Side-chain edits in a minibinder against a NIPSNAP domain-containing protein

The target was a NIPSNAP domain-containing protein from the PVC group.

Target sequence: MSRIVSIHEYELRPGVDPAEFERAVLRYWGEGRPHLPGLEDRWLLKGIKGHRCGRYAAVWIYRDRVSWEAVWGPPDRPVDRRGYPPEWIAWEEFIGQFLDRDPDRIVFSVYEVCR

Starting binder sequence: MLSEEERERIRRESAAIAAELRELIARVSDEELAELMLEHVDVAEGLIAYMRANPPRTEEEHEQAEGNAEALDRYLGVARLALEEYERRERARQ

Here is the predicted structure of the unmutated complex.
């Protein structure tokens, strides 16, 4: 079954030290949080060229479509926020401390790996 | 609290999702099937523990608790479908 890759684009609040942000995120993830079914990996990316130069994204890699849909619903029938995992809500509260205003609208895209 | 009409609609949507999931699950390897079942049971257990520790009090918290119950249903639903497929494969081997 194909892997699912979700990419969440972040905008840091003015004045946030990027190195502090990086350390905080990696420490949070190092504690194994958030714990979601099928989540195999998570990567923090820093743009080095182009429109996103100097800006951050998180990549979330799920083993399969079934696990991703259990958390988020099918792409055409997404789960309402009230059904989000509490660990995801906690993650959003944590990351929101570092993000520009209106963090509840993080830009994201979800991909199925073509193979 | 959800009305009866809203609960029935949610049940229909869940059944449609379950049918789609059965098709996907039928195609996974035995190893993937075991992982799928175990991971969803593990996440469901964590969600149950969270719900026990955080009983709702306000109307907003009750709405969130309904959402958590819906999420639990989805996770346990996947685990159940995986178990059903495992049993189907075991019967076919005999």
């Amino acid at each position: 079954m194909s892997r699912i890759v979700s990419i969440h684009e972040y905008e840091l609040r003015p004045g946030v030290d990027p190195a502090e942000f990086e350390r905080a995120v990696l420490r949070y993830w190092g504690e194994g949080r958030p714990h979601l079914p099928g989540l195999e990996d998570r990567w923090l990316l820093k743009g080095i060229k182009g429109h996103r130069c100097g800006r951050y994204a998180a990549v979330w890699i799920y083993r399969d479509r079934v696990s991703w849909e259990a958390v988020w619903g099918p792409p055409d029938r997404p789960v309402d926020r009230r059904g989000y995992p509490p660990e995801w809500i906690a993650w959003e509260e944590f990351i929101g401390q570092f993000l520009d205003r209106d963090p509840d609208r993080i830009v994201f895209s979800v991909y199925e790996v073509c193979r | 609290m959800l009305s009866e009409e809203e609960r029935e609609r949610i049940r229909r949507e869940s059944a449609a999702i379950a049918a789609e999931l059965r098709e996907l699950i039928a195609r996974v390897s035995d190893e993937e099937l075991a992982e799928l079942m175990l991971e969803h049971v593990d996440v469901a257990e964590g969600l149950i523990a969270y719900m026990r520790a955080n009983p709702p009090r306000t109307e907003e918290e009750h709405e969130q608790a309904e959402g958590n119950a819906e999420a639990l249903d989805r996770y346990l639903g996947v685990a159940r479908l995986a178990l059903e497929e495992y049993e189907r494969r075991e019967r076919a081997r005999q």

All structures and binding changes reported here were predicted by computer, not measured in the laboratory.

(1) The first mutant placed isoleucine in place of Leu36 and phenylalanine in place of Val43, both in binder helix 2. The old residues touched the target's Val66 and Pro37, respectively. Predicted binding strength grew, and the mutant became the template for further edits. Ile36 kept Val66 and added Asp64, while Phe43 spread over the target's His35, Leu36, Pro37 and Pro85. Broader nonpolar packing probably helped, although neither edit was tested alone.

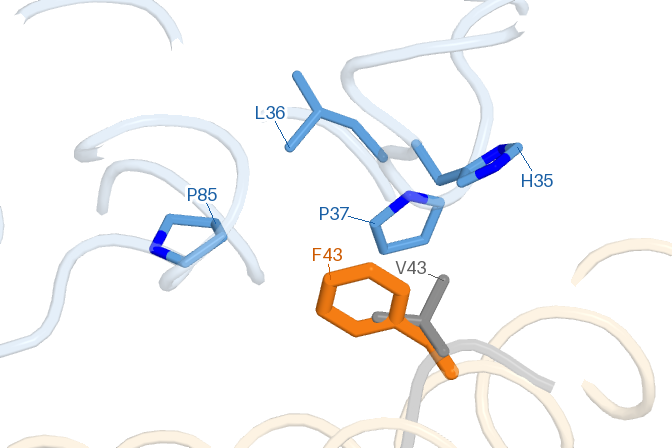
Phenylalanine (orange) in place of Val43 (gray), with the target's His35, Leu36, Pro37 and Pro85 (blue). Here and below, any dashes link polar atoms that lie close in one sampled model; some don't hold up in repeat predictions, and the text doesn't count them.

(2) Phenylalanine went in place of Ile36, which lay against the target's Asp64 and Val66, and isoleucine in place of Tyr75 in helix 3, which covered its Ala70 and Val71. The template was predicted to remain by far the better binder. Phe36 touched Arg63 and Asp64 but not Val66, and Ile75 reached only Ala70. Both edits may have fitted this nonpolar surface less closely.

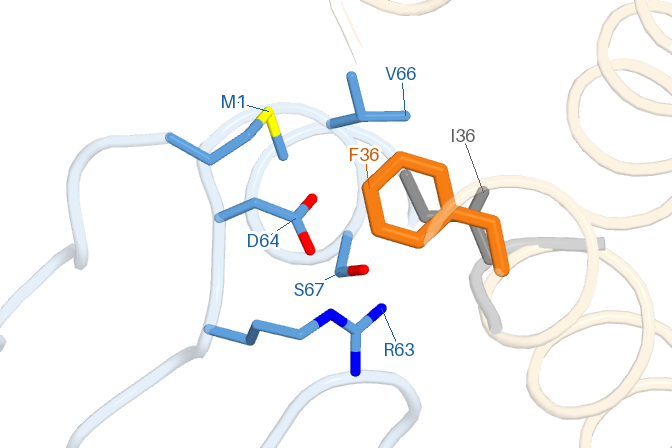
Phenylalanine in place of Ile36, with target Met1, Arg63, Asp64, Val66 and Ser67.

(3) This mutant had glutamine in place of Leu21 in helix 1 and glutamate in place of Gly67 in helix 3. The leucine rested on the target's Val66 and Glu69; the glycine grazed its Arg82 and Gly83. Predicted affinity went down. Gln21 held no lasting contact, and Glu67 met Arg82 without forming a salt bridge. Losing the hydrophobic leucine beside Val66 was a plausible cause.

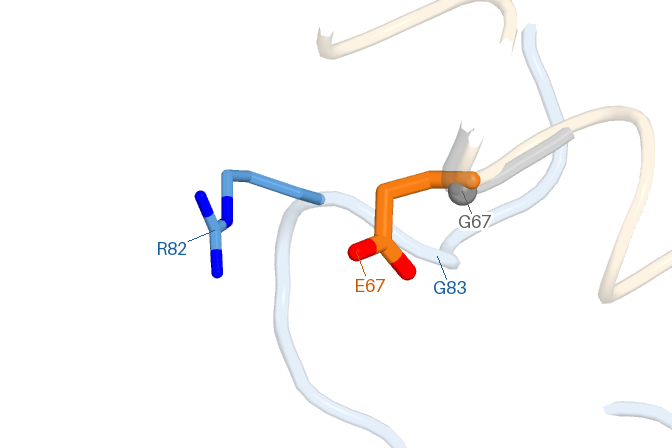
Glutamate in place of Gly67, with target Arg82 and Gly83.

(4) Leucine was put in place of Phe43, which spanned the target's His35 to Pro37 and Pro85, and valine in place of Tyr75, its partner for Ala70 and Val71 on the binder. The edits seemed to hurt predicted binding severely. The mutant could not be placed reliably on the target, so no new contacts could be read. Shrinking both side chains may have removed too much packing.

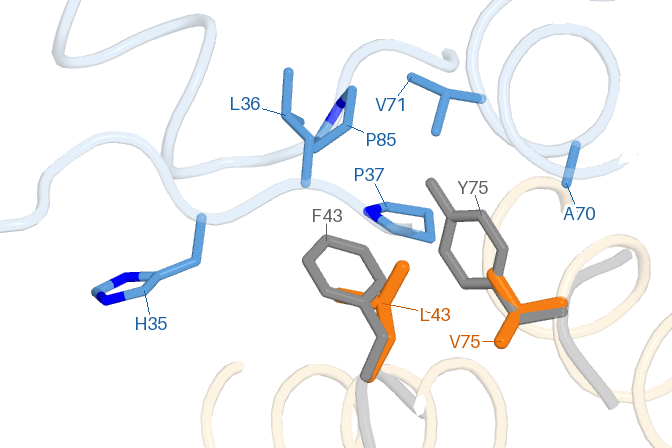
Leucine in place of Phe43 and valine in place of Tyr75, with target His35, Leu36, Pro37, Ala70, Val71 and Pro85.

(5) In helix 3, lysine went in place of Glu66 and glutamine in place of Glu70. Both glutamates formed salt bridges with the target's Arg82. The result was a decline in predicted binding. Neither new residue stayed in contact, although the binder's Glu63 took up a bridge to Arg82. Reversing one negative charge and removing another probably made this face less attractive to the arginine.

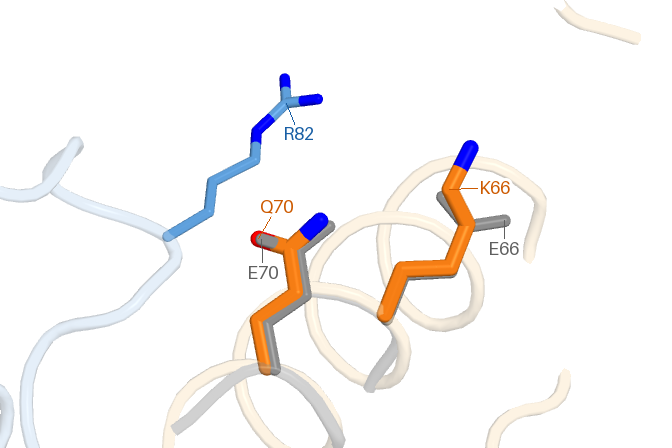
Lysine in place of Glu66 and glutamine in place of Glu70, with target Arg82.

(6) Methionine was introduced in place of Phe43, on the target patch around Pro37, and tryptophan in place of Gln64 in helix 3, which hydrogen-bonded to the backbone of the target's Arg82. Computed binding strength grew, and this mutant became the template. Met43 retained Pro37 and Pro85, Trp64 lay against Arg81, Arg82 and Ile89, and the binder's Glu63 paired with Arg82. Flexible methionine may have suited the prolines, or the indole may have added useful surface.

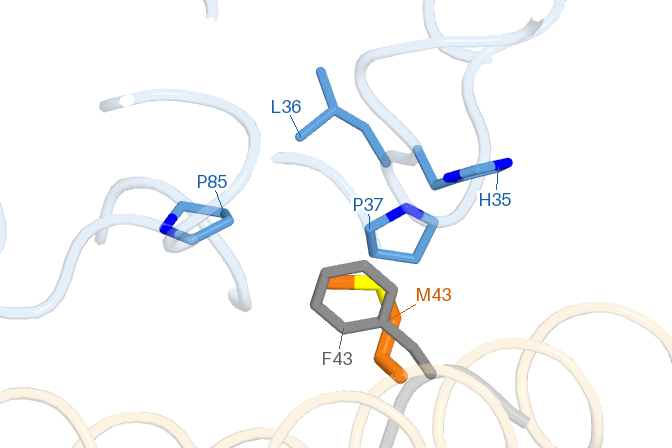
Methionine in place of Phe43, with target His35, Leu36, Pro37 and Pro85.

(7) The edits were leucine in place of Glu39 in helix 2 and alanine in place of Asn68 in helix 3. Glu39 touched the target's Pro37, hydrogen-bonded to the Gly38 backbone and formed a salt bridge with Arg63; Asn68 only brushed Arg82, Tyr84 and Pro86. The template was expected to bind far better. The binder shifted, leaving Leu39 on Pro37 and Pro85 and Ala68 without a steady partner. Leucine could supply neither polar bond, which probably removed an anchor.

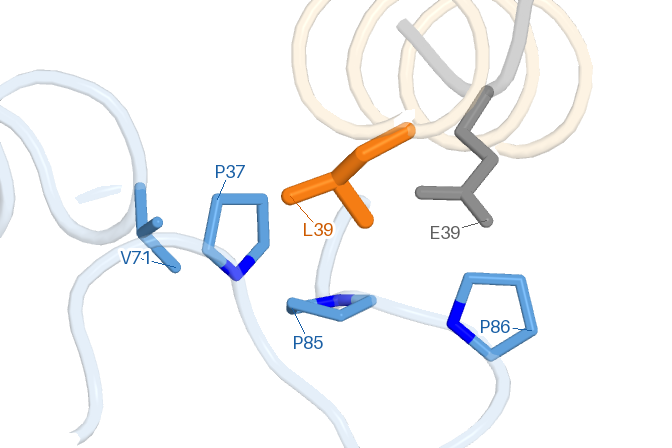
Leucine in place of Glu39, with the old binder laid onto the new pose and target Pro37, Val71, Pro85 and Pro86.

(8) Alanine went in place of Ile36, beside the target's Asp64 and Val66, and glutamine in place of Glu63, the helix 3 residue paired with its Arg82. Predicted affinity went down sharply. Ala36 made only faint contact with Arg63, as did Gln63 with Arg82. Alanine was probably too short to cover Val66, and neutral glutamine could not sustain the salt bridge.

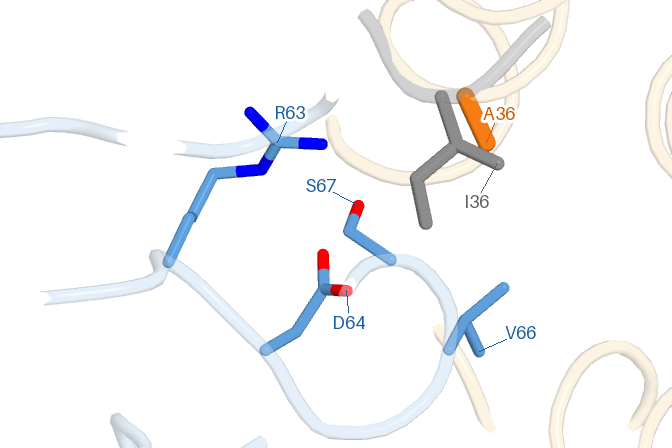
Alanine in place of Ile36, with target Arg63, Asp64, Val66 and Ser67.

(9) This mutant carried isoleucine in place of Leu24 in helix 1, which touched the target's Met1 and Arg65, and phenylalanine in place of Trp64, which touched its Arg81, Arg82 and Ile89. The pair appeared to hurt modelled binding. Ile24 added Val66, but the binder's Ile36 lost both that residue and Asp64, and Phe64 missed Arg81. The branched isoleucine may have disturbed neighboring packing.

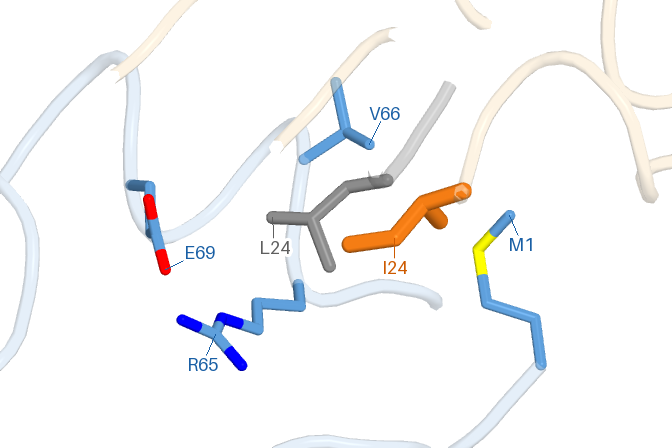
Isoleucine in place of Leu24, with target Met1, Arg65, Val66 and Glu69.

(10) Arginine was put in place of His40 in helix 2, against the target's Pro37 and Ser67, and glutamate in place of Trp64, against its Arg81, Arg82 and Ile89. A large decline in predicted binding followed. No dependable arrangement of the complex emerged. A long, charged arginine may have been hard to accommodate at position 40, but the two edits could not be separated.

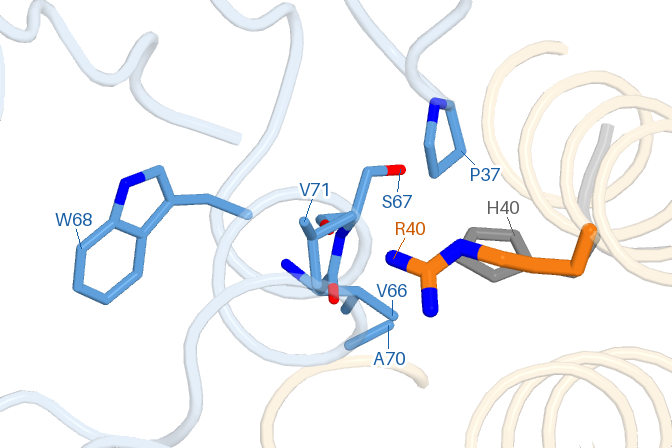
Arginine in place of His40, with the mutant laid onto the earlier pose and target Pro37, Val66, Ser67, Trp68, Ala70 and Val71.

(11) In helix 1, glutamate went in place of Ala16, which had no regular partner, and methionine in place of Leu24, which touched the target's Met1 and Arg65. Predicted binding strength shrank greatly. Glu16 made no steady contact, and Met24 moved to Val66. The binder's Glu20 lost a salt bridge to Arg65, and its Glu32 a hydrogen bond to the Met1 backbone. Leucine's shape may have helped hold this edge together.

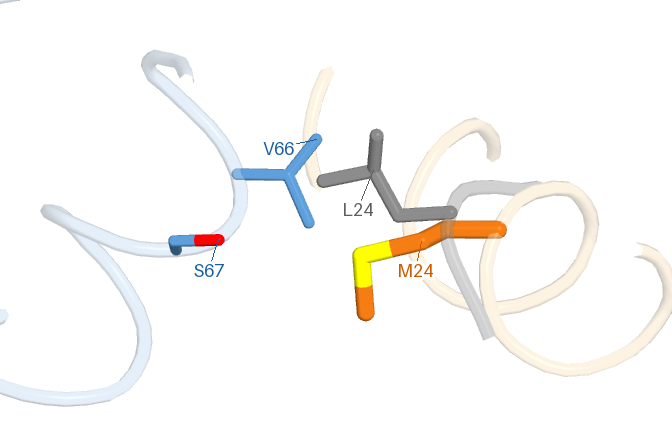
Methionine in place of Leu24, with the old binder laid onto the new pose and target Val66 and Ser67.

(12) Tryptophan was introduced in place of the noncontacting Ala16, and serine in place of Glu39, which engaged the target's Pro37, Gly38 and Arg63. The template remained much the stronger predicted binder. Trp16 reached the target's Arg77, but Ser39 merely skimmed Pro37 and Gly38. As in mutant 7, losing the glutamate's reach and charge was the likely cost.

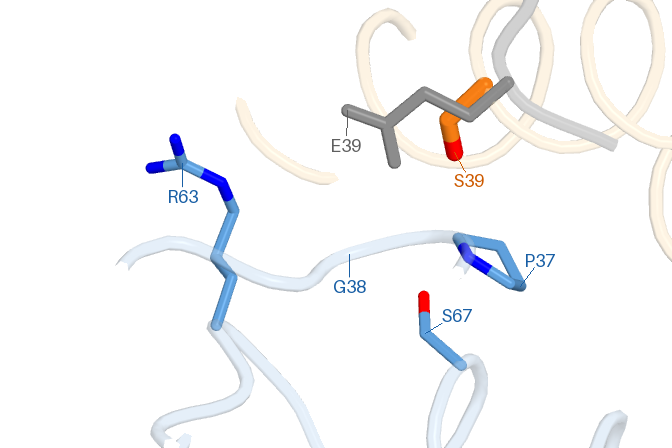
Serine in place of Glu39, with target Pro37, Gly38, Arg63 and Ser67.

(13) The edits were leucine in place of Ile17 in helix 1, on the target's Pro74, and glutamine in place of Trp64, on its Arg81, Arg82 and Ile89. Predicted affinity went up, and the mutant became the template. Leu17 kept Pro74, and Gln64 restored the hydrogen bond to the Arg82 backbone. The binder's Glu66 and Glu70 bridged to Arg82 instead of Glu63, and its Leu2 also met that arginine. This network may have outweighed the tryptophan's packing, though Leu17 could also have contributed.

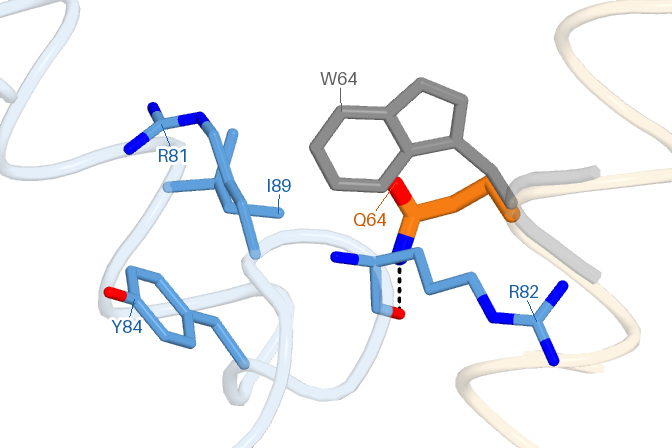
Glutamine in place of Trp64, with target Arg81, Arg82, Tyr84 and Ile89.

(14) Aspartate went in place of Leu2, in the binder's N-terminal loop against the target's Arg82, and methionine in place of Glu13 in helix 1, at the fringe of its Arg77. The edits seemed to weaken predicted binding. Asp2 found no stable partner despite its charge, and Met13 remained marginal. Lost packing on Arg82, or lost attraction to Arg77, may have been responsible.

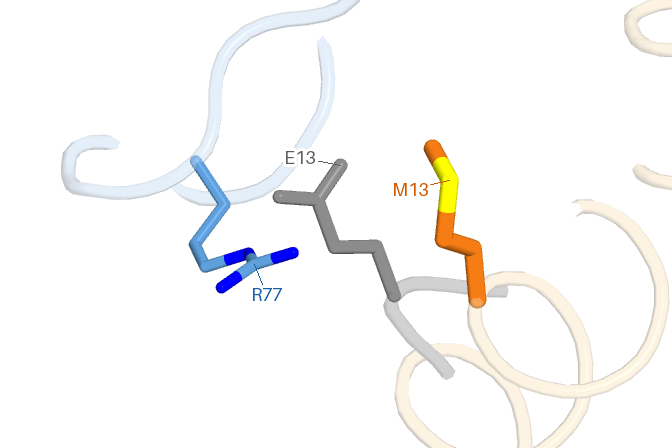
Methionine in place of Glu13, with target Arg77.

(15) Leucine was put in place of Met43, on the target's Pro37 and Pro85, and tyrosine in place of Arg74 in helix 3. The arginine hydrogen-bonded to the target backbone at Ala70, Val71 and Gly83 and lay against Val79. The outcome was a steep decline in computed binding. The binder's position became uncertain. Tyrosine probably could not reproduce the arginine's hydrogen bonds, although Leu43 had also been present in the poorly placed mutant 4.

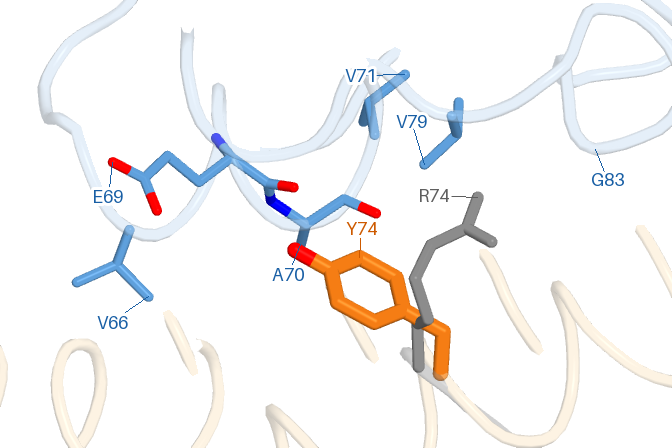
Tyrosine in place of Arg74, with the mutant laid onto the earlier pose and target Val66, Glu69, Ala70, Val71, Val79 and Gly83.

(16) Phenylalanine went in place of both Ile36, on the target's Asp64 and Val66, and Met43, on its Pro37 and Pro85. Predicted binding strength shrank markedly. Both rings kept those partners and Phe43 added the target's Leu36, but the binder's Leu24 and Glu32 lost interactions with Met1, and its Leu2 left Arg82. Since Phe43 had been tolerated earlier, and mutant 2 had also loosened the hold on Met1, bulk at position 36 was the likelier cause.

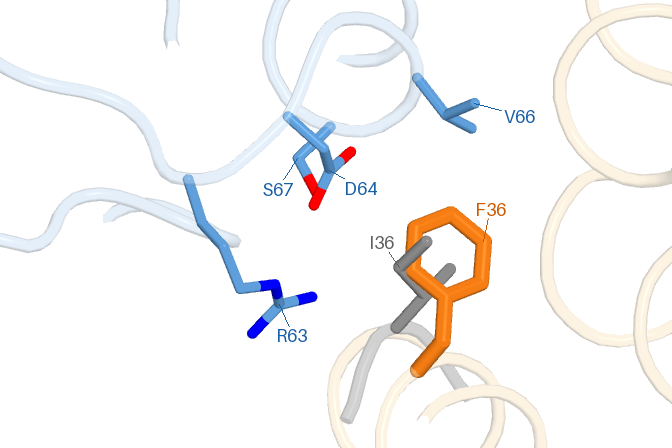
Phenylalanine in place of Ile36, with target Arg63, Asp64, Val66 and Ser67.

(17) This mutant had leucine in place of His40, which touched the target's Pro37 and Ser67, and tryptophan in place of Glu70, which bridged to its Arg82. It roughly matched the template as a predicted binder and was not carried forward. Leu40 kept Pro37, and Trp70 lay on Asp80 and Arg82, while the binder's Glu66 also lost its salt bridge. New packing may have offset the lost charge pairs.

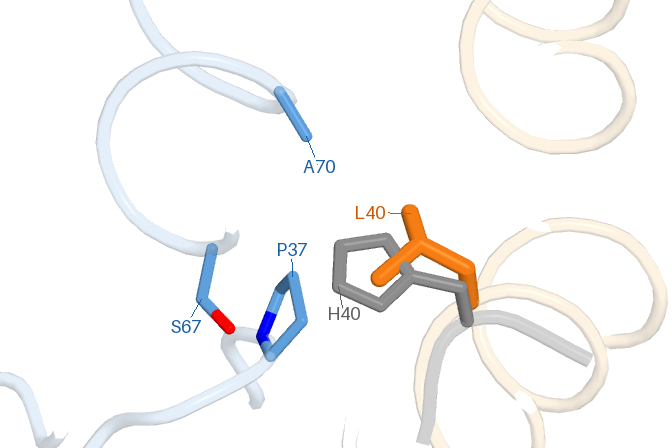
Leucine in place of His40, with target Pro37, Ser67 and Ala70.

(18) Asparagine went in place of Gly67, close to the target's Arg82 and Gly83, and isoleucine in place of Tyr75, over its Ala70 and Val71. Predicted affinity went down a long way. The model gave no trustworthy placement. Asparagine may have crowded the target's loop, and, as in mutants 2 and 4, a smaller branched residue probably could not substitute for the tyrosine ring.

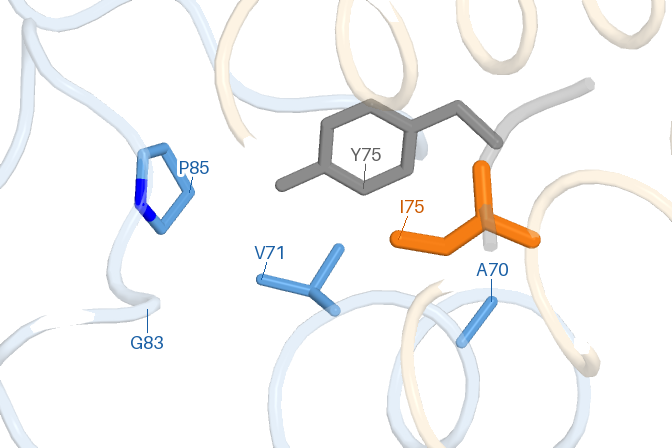
Isoleucine in place of Tyr75, with target Ala70, Val71, Gly83 and Pro85.

Mutant 13 was the best design overall, with a confidently modelled interface and far better predicted binding than the start. It carried leucine in place of Ile17, isoleucine in place of Leu36 and methionine in place of Val43.

Final binder sequence: MLSEEERERIRRESAALAAELRELIARVSDEELAEIMLEHVDMAEGLIAYMRANPPRTEEEHEQAEGNAEALDRYLGVARLALEEYERRERARQ

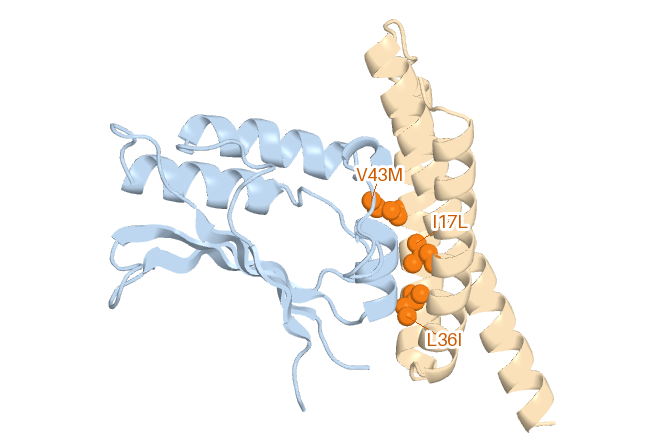
The final complex, with the target pale blue, the binder pale orange and the side chains that differ from the start as orange spheres.

Because edits came in pairs, preferences at single positions remained inferences. The predictions favored aliphatic binder residues around the target's Val66 and Met1 (Leu21, Leu24 and Ile36), Leu17 on its Pro74, methionine or possibly phenylalanine at position 43 over its Pro37 and Pro85, and Tyr75 over its Ala70 and Val71. The favored polar anchors were Glu39, for the target's Gly38 backbone and Arg63, and Arg74, for its backbone at Ala70, Val71 and Gly83. The target's Arg82 was best served by Gln64, Glu66 and Glu70, although a mutant with Trp70 and Leu40 did about as well. The predictions argued against phenylalanine or alanine at binder position 36, leucine at 43, arginine at 40, small branched residues at 75, replacing Gly67, Glu39 or Arg74, and positive charge facing the target's Arg82.